# Side-chain swaps in a minibinder against RimM

The target was ribosome maturation factor RimM from Buchnera aphidicola subsp. Acyrthosiphon pisum. Its site combined hydrophobic strands with loops bearing polar, charged and nonpolar side chains.

Target sequence: MINISINKPIQPLLIGKVGKSYGILGWINIFSFTEEQEKIFNYLPWFFFKEKNWTRIQIKNWKKYKNNFIVHIKDISDRSVVSQFTNADIIISKHTLPALKKNDYYWNDIINYKVFNIDQHYLGTVINLIRTRNNDILIVKNKLKIHQKNILIPFIDNKIIKNVNTDKKFILVQWD

Starting 65-residue minibinder: RVEYFLNMLKGMLEERDYRRFKRNFDRGEEPEKLLRYLRAVVRDEEKRSIVEQIFDSLMDAVRNQ

A model of the two together, with the target as the first chain:
């Protein structure tokens, strides 16, 4: 790959959004779209994308503020400069994303996966994944059997969810 | 299976609302009254639809137990 992409990402992946400036010393609010919100700071480098412009970001410091985070960008201490980034997308190159643990799945990644029981019986396709305070709920519909109600399967890794194959786009479950 | 569906409801409801539902469920309250209670405490229409699906599955599991 030619080094011309040093200032913009390769295979861009959206991981957050820039909010309003915080205070006058160059801090900005950010909103994380990652499943574990604090992990957004593990995915580097960040790029801000706004109005067709890419800006590579080096974070000097960050801290938790209310339900989100505030970030200080290296070598930028002026509120008027950081205000230009309000509403920018926070993006990374996909290849810098750490390898996901087997049970760390983004909601959008598994919609339409085929679902099989461990005896290889076909249950349907994933139409939704519902986040709850406890275990998430996998909602499965067999589109070939239009009169069957949805199958609700607890998303419990290892016990119920035996395998999630992202290459072949299927999920193997143990659900009688 | 009953335990899995109860845990799903626990995860969808506020803690206080779930405790009241569970108390009434354990006492053998009528399914129609239990469903009416769930509809009353879940205000979001999309969330309510999911809670109703969980309840239907719960009742099926109870009948097949």

All structures and binding effects described here were computed, and would take experiments to confirm.

On binder helix 1, Met8 lay against RimM Ile137, Leu152, Ile153 and Pro154, and Tyr4 against RimM Pro154, Ile160 and Trp175. Binder residues 7, 10, 11 and 13 hydrogen-bonded to the target's Arg133–Asn135 loop, while helix 4 added hydrophobic contacts and salt bridges. Each mutant was made from, and compared with, the best design so far, called the parent.

## Mutant 1

Arg1Met with Leu13Tyr was predicted to bind worse. Met1 touched RimM Trp175 and Asp176 but lacked arginine's hydrogen bond to the Asp176 backbone, while Tyr13 kept the backbone bond to RimM Arg133. Binder Met12, Ile54 and Asp60 also lost contacts.

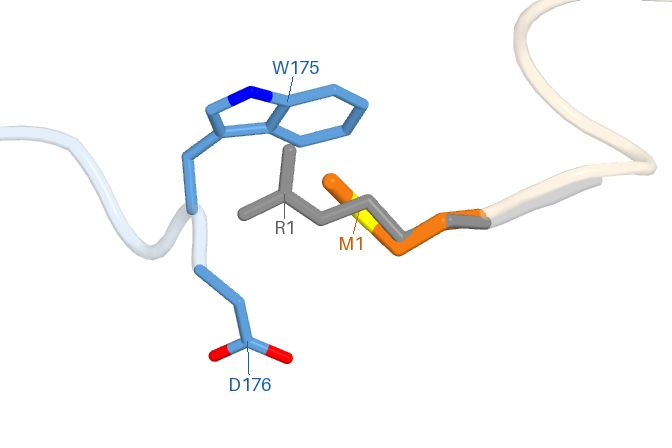
Arg1Met beside RimM Trp175 and Asp176, with the old side chain gray, the new one orange and target residues blue. Only one of the repeated predictions is pictured each time, with dashes for its possible hydrogen bonds; the discussion ignores those that don't recur across predictions.

## Mutant 2

Lys10Leu and Gly11His sharply decreased predicted affinity, leaving no reliable binding mode. Both original residues had bonded to RimM Arg133 through their backbones, a close approach that may leave little room for a side chain at position 11.

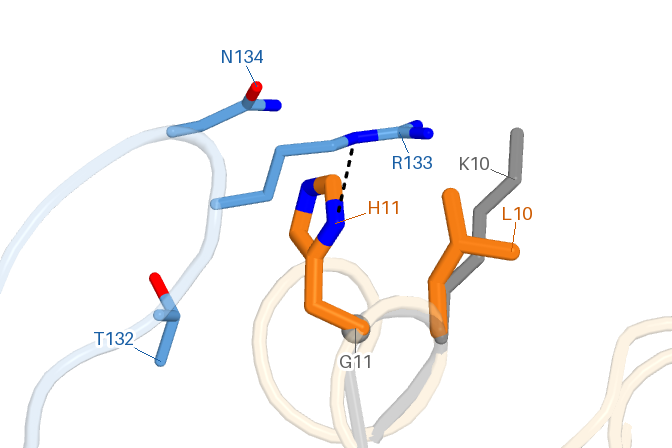
Gly11His and Lys10Leu with RimM Thr132, Arg133 and Asn134, the old binder overlaid on the new pose.

## Mutant 3

The combination of Arg1Met, Asn7Asp, Glu14Ser and Glu15Pro underperformed in silico. Asp7 retained side-chain bonds to RimM Asn134 and Asn135 but lost the backbone bond, and Met1 gave up the bond to RimM Asp176. Pro15 settled against RimM Arg133. No single swap could be blamed.

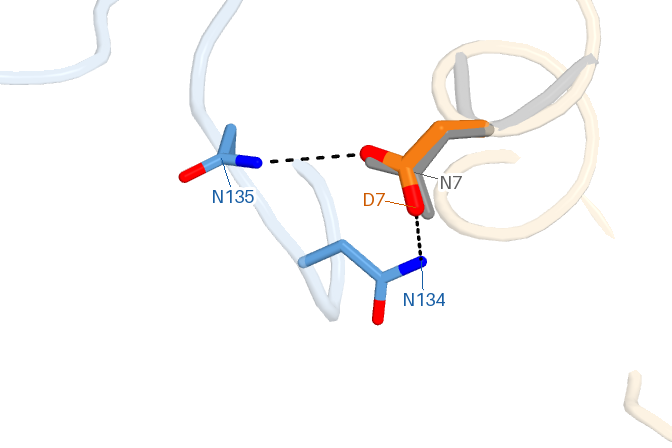
Asn7Asp with RimM Asn134 and Asn135.

## Mutant 4

With Tyr4Met, Phe5Val and Asp60Glu, predicted affinity decreased. Met4 lost tyrosine's contact with RimM Pro154 and its hydrogen bond to Lys159, and the smaller Val5 no longer reached RimM Trp175. Both salt bridges to RimM Lys149 disappeared, so lost aromatic packing and charge pairing may each have contributed.

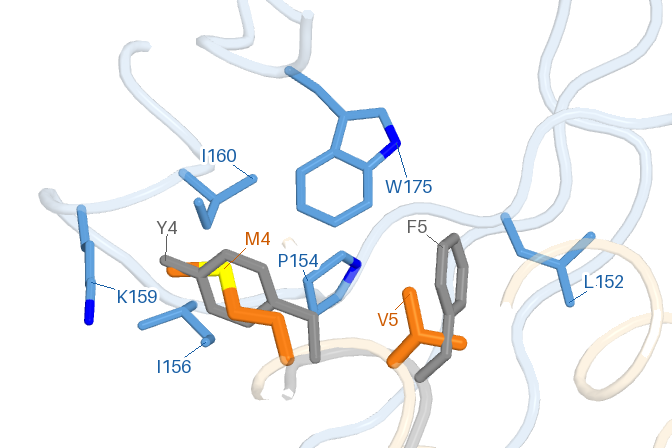
Tyr4Met and Phe5Val with RimM Pro154, Lys159, Ile160 and Trp175.

## Mutant 5

A mutant carrying Met8Phe, Lys10Glu, Glu15Asp and Gln53Glu was predicted to bind worse. Asp15 gained a salt bridge to RimM Arg133, but Phe8 lost contact with RimM Leu152 and Ile153, and Glu53 also left Leu152. A rigid ring may follow these strands less well than methionine.

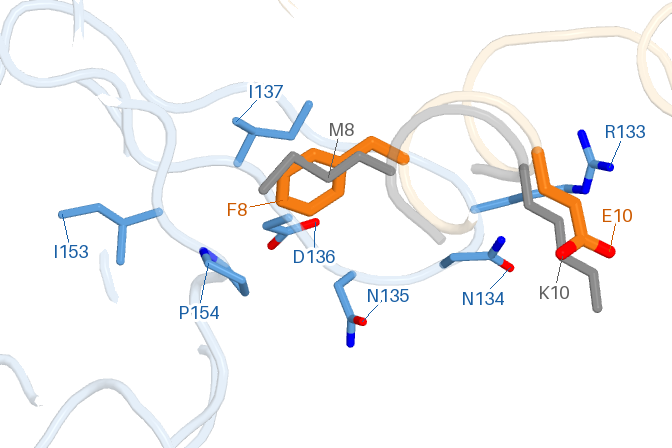
Met8Phe and Lys10Glu with RimM Arg133, Ile137, Ile153 and Pro154.

## Mutant 6

Arg1Met, Met8Ala and Glu15Pro together underperformed by a wide margin in silico, and the binder could not be placed reliably. Alanine was probably too small to cover the hydrophobic strand residues that Met8 had spanned.

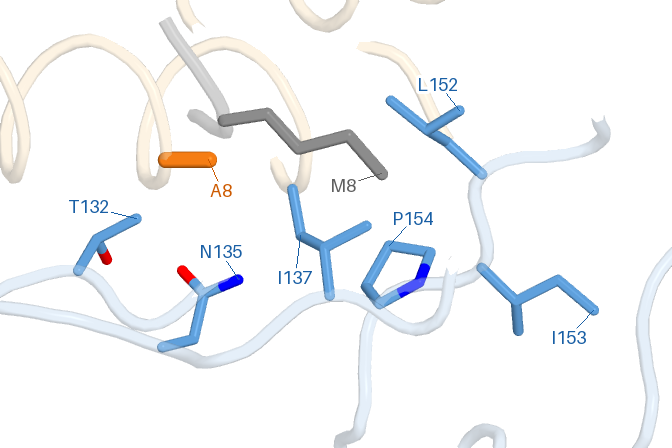
Met8Ala with RimM Ile137, Leu152, Ile153 and Pro154.

## Mutant 7

After Arg1Trp, Tyr4Met and Asn7Gln, predicted affinity decreased steeply. The original residues had hydrogen-bonded to RimM Asp176, Lys159 and the Asn134–Asn135 pair, respectively. Without a trustworthy complex, the effects could not be separated.

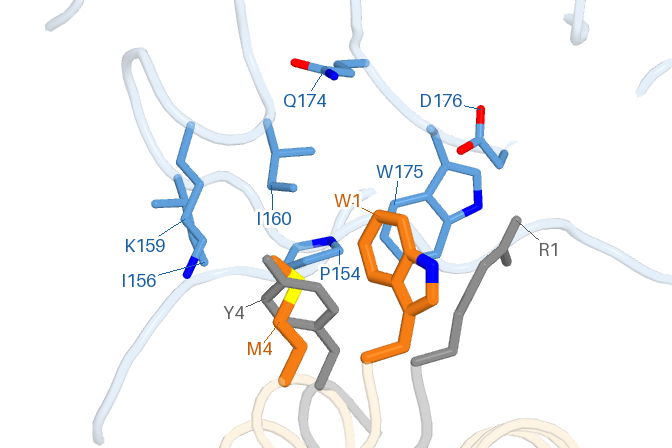
Tyr4Met and Arg1Trp with RimM Pro154, Lys159, Trp175 and Asp176.

## Mutant 8

The Arg1Met, Ala40Arg and Gln53Glu mutant was predicted to bind far worse, and its placement was uncertain. Binder Gln53 had contacted RimM Asn150 and Leu152, and Arg1 had met RimM Trp175 and Asp176, whereas Ala40 had no stable partner. These contacts did not explain so large a drop.

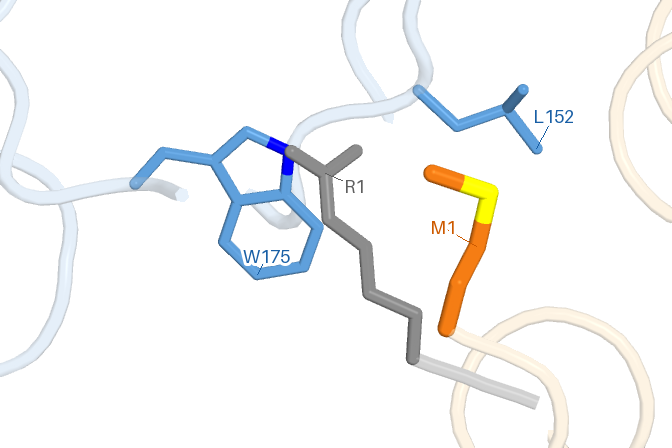
Arg1Met with RimM Leu152 and Trp175, the old binder overlaid on the new pose.

## Mutant 9

Glu15Asp plus Gln53Met slightly underperformed in silico. Asp15 formed a salt bridge with RimM Arg133, which glutamate had only grazed. Met53, lacking an amide, lost the hydrogen bond to RimM Asn150, and binder Tyr4 lost its bond to RimM Lys159. These losses may have outweighed the gain.

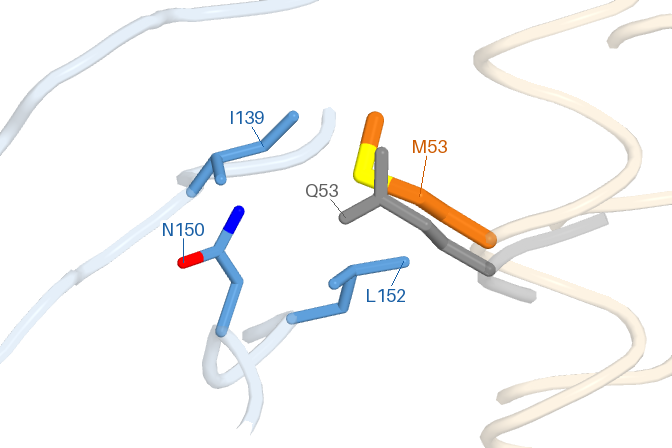
Gln53Met with RimM Ile139, Asn150 and Leu152.

## Mutant 10

Arg1Met with Glu15Pro left predicted affinity essentially unchanged, and the parent was kept. Met1 still rested on RimM Trp175, and a new salt bridge from binder Glu14 to RimM Arg133 perhaps offset lost hydrogen bonds. Mutant 6 differed only by Met8Ala, which tied its large drop to that swap.

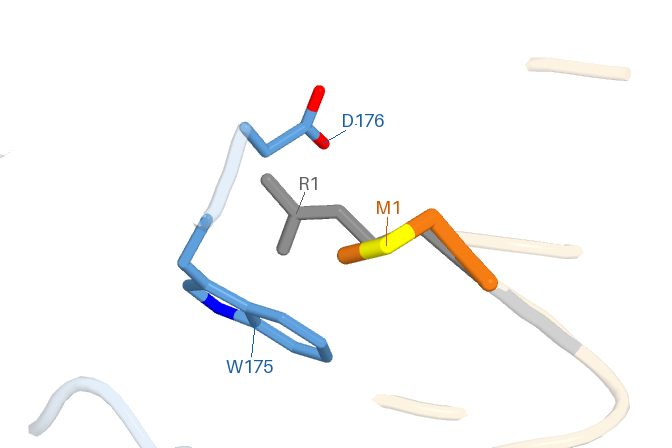
Arg1Met with RimM Trp175 and Asp176.

## Mutant 11

Tyr4Ile, Gly11Tyr, Ile54Tyr and Asp56Glu greatly decreased predicted affinity, and no dependable complex emerged. The new rings may have crowded RimM Arg133, where Gly11 had bonded, and RimM Ile137 and Leu152, where Ile54 had rested.

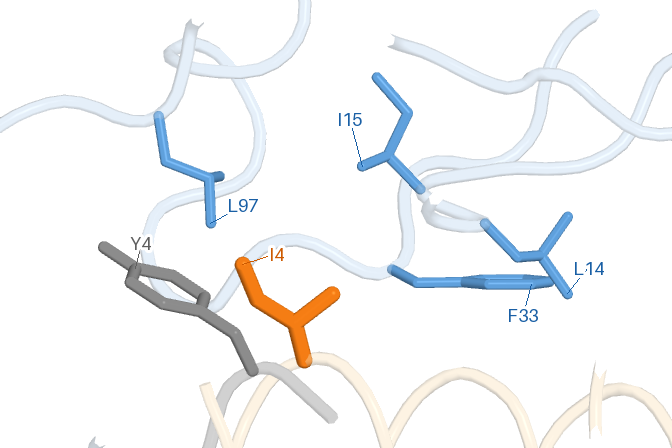
Tyr4Ile with RimM Leu14, Ile15, Phe33 and Leu97, the old binder overlaid on the new pose.

## Mutant 12

With Tyr4Leu, Gly11Gln and Glu15Tyr, the design was predicted to bind far worse and had no well-defined position. This again suggested a need for glycine beside RimM Arg133, although removing the Tyr4 ring was another plausible cause.

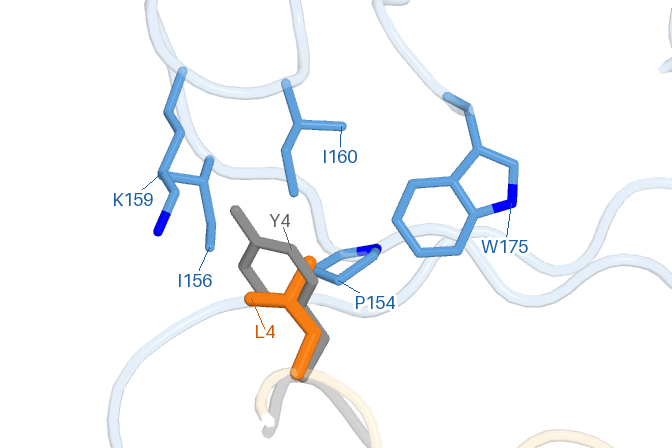
Tyr4Leu with RimM Pro154, Lys159, Ile160 and Trp175.

## Mutant 13

Met8Leu and Ile54Leu roughly matched the parent in silico and were not retained. Leu8 kept RimM Ile137 and Pro154, trading Leu152 and Ile153 for Asn135, while Leu54 preserved isoleucine's contacts. Both positions appeared to tolerate an aliphatic side chain of similar size.

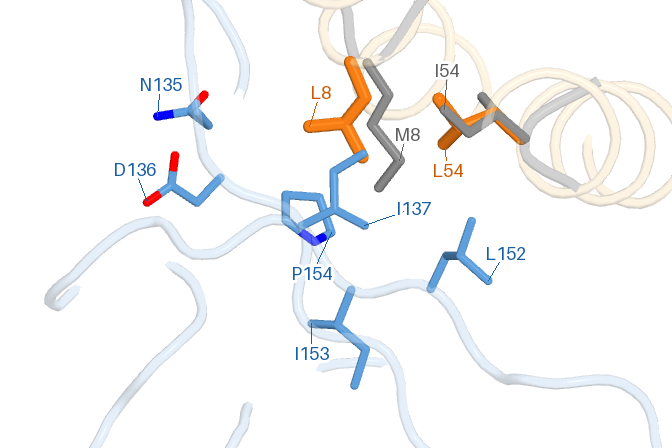
Met8Leu and Ile54Leu with RimM Asn135, Ile137, Leu152 and Pro154.

## Mutant 14

Arg1Leu paired with Asp60Trp underperformed severely in silico, giving no credible binding mode. The swaps removed side chains that had bonded to RimM Asp176 and Lys149. Both contacts had been lost in mutant 1 at less cost, so their loss alone seemed an incomplete explanation.

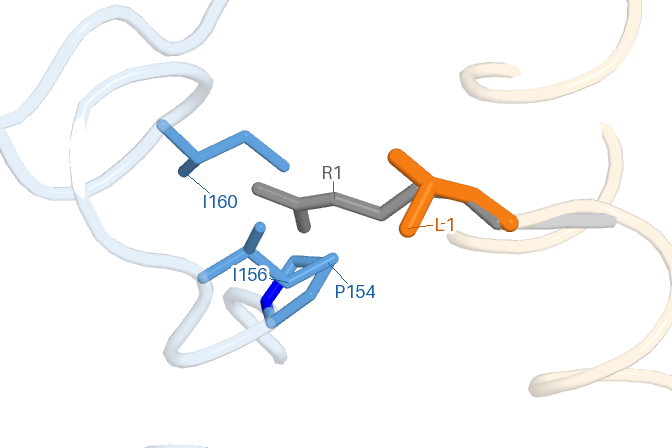
Arg1Leu with RimM Pro154, Ile156 and Ile160, the old binder overlaid on the new pose.

## Mutant 15

Tyr4Glu, Met8Phe, Met12Leu and Asp56Gln produced a large decrease in predicted affinity and an unreliable complex. They altered the hydrophobic face of helix 1 and removed a charge partner of RimM Lys149. Glutamate probably suited the largely nonpolar surroundings of Tyr4 poorly.

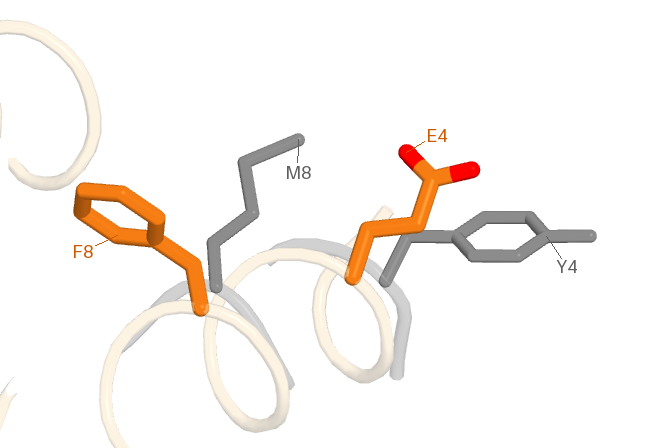
Tyr4Glu and Met8Phe, the old binder overlaid on the new pose, with no target residue near enough to draw.

## Mutant 16

A design combining Met8Phe, Lys10Leu, Gly11Trp and Met12Tyr was predicted to bind far worse, with no convincing placement. Three new rings may have overfilled the helix face that had met RimM Ile130, Thr132, Arg133 and Ile137.

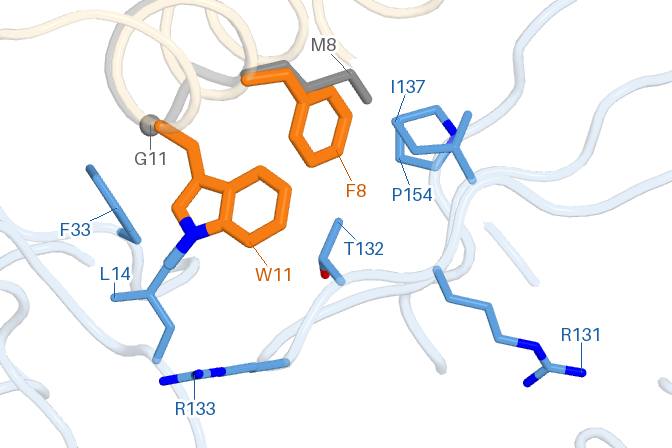
Gly11Trp and Met8Phe with RimM Phe33, Arg133, Ile137 and Pro154, the old binder overlaid on the new pose.

## Mutant 17

Lys10Glu with Glu46Gly outperformed the parent in silico, and both swaps were carried forward. Glu10 kept the backbone bond to RimM Arg133, position 46 on helix 4 had no stable contact before or after, and binder Asn7 lost a bond to RimM Asn134. The contacts did not explain the gain, though a negative charge near Arg133 may have helped.

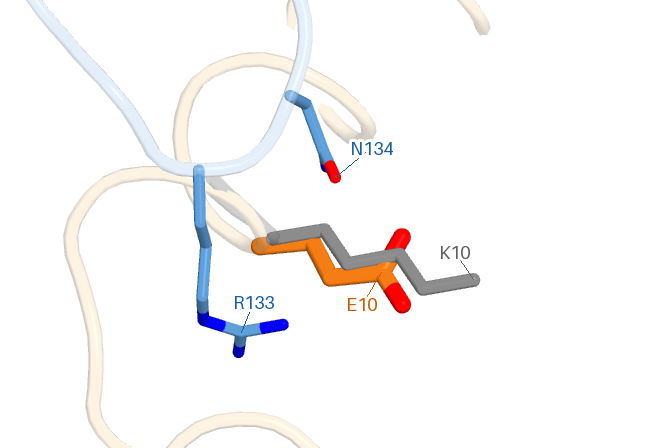
Lys10Glu with RimM Arg133 and Asn134.

## Mutant 18

Adding Asn7Asp, Glu15Asp and Ser57His slightly increased predicted affinity, making this mutant the parent. The Asp7 side chain bonded to RimM Asn134 and Asn135, and Asp15 paired with RimM Arg133. Unlike serine, His57 reached RimM Leu152 and the Asn150 backbone, although binder Gln53 and Ile54 each lost some packing. Any of the three swaps could have contributed.

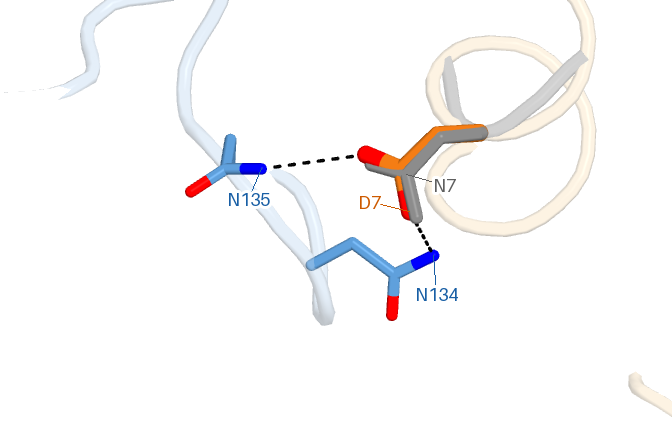
Asn7Asp with RimM Asn134 and Asn135.

## Mutant 19

The Phe5Tyr, Ala40Arg, Ser49Asn and Phe55Leu mutant was predicted to bind slightly better and was kept. Tyr5 lay against RimM Trp175 as phenylalanine had, and the other positions made no lasting target contact, leaving the gain unexplained.

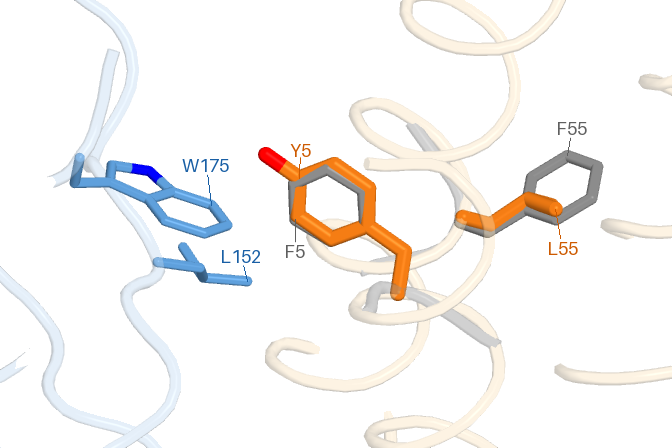
Phe5Tyr and Phe55Leu with RimM Leu152 and Trp175.

## The resulting design

Mutant 19 was the best overall and was predicted to bind far better than the start, with a confidently modelled interface. It carried Phe5Tyr, Asn7Asp, Lys10Glu, Glu15Asp, Ala40Arg, Glu46Gly, Ser49Asn, Phe55Leu and Ser57His. The Asp15 salt bridge did not persist in this complex.

Final sequence: RVEYYLDMLEGMLEDRDYRRFKRNFDRGEEPEKLLRYLRRVVRDEGKRNIVEQILDHLMDAVRNQ

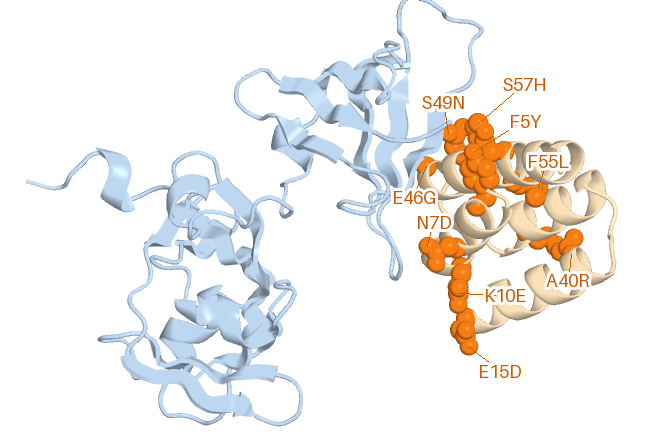
The final complex, with RimM pale blue, the binder pale orange and side chains that differ from the start as orange spheres.

## What the predictions favored

The predictions favored a hydrophobic face on binder helix 1: methionine or leucine at position 8 over RimM Ile137 and Pro154, tyrosine at 4 beside RimM Lys159 and Ile160, and an aromatic ring at 5 against RimM Trp175. Binder Met12, Ile50 and an aliphatic residue at 54 extended this cover across the strands.

Around that core, the best designs kept Gly11 against the RimM Arg133 backbone, with acidic residues nearby at binder positions 7, 10 and 15, although each of those also appeared in mutants that underperformed. On helix 4, Gln53 and His57 bonded to RimM Asn150, and Asp56 and Asp60 paired with RimM Lys149.

The clearest swap to avoid was Met8Ala. Predicted affinity also decreased in every mutant that introduced Phe8 or replaced Tyr4, Gly11, Met12, Gln53, Asp56 or Asp60, though those swaps always came with others.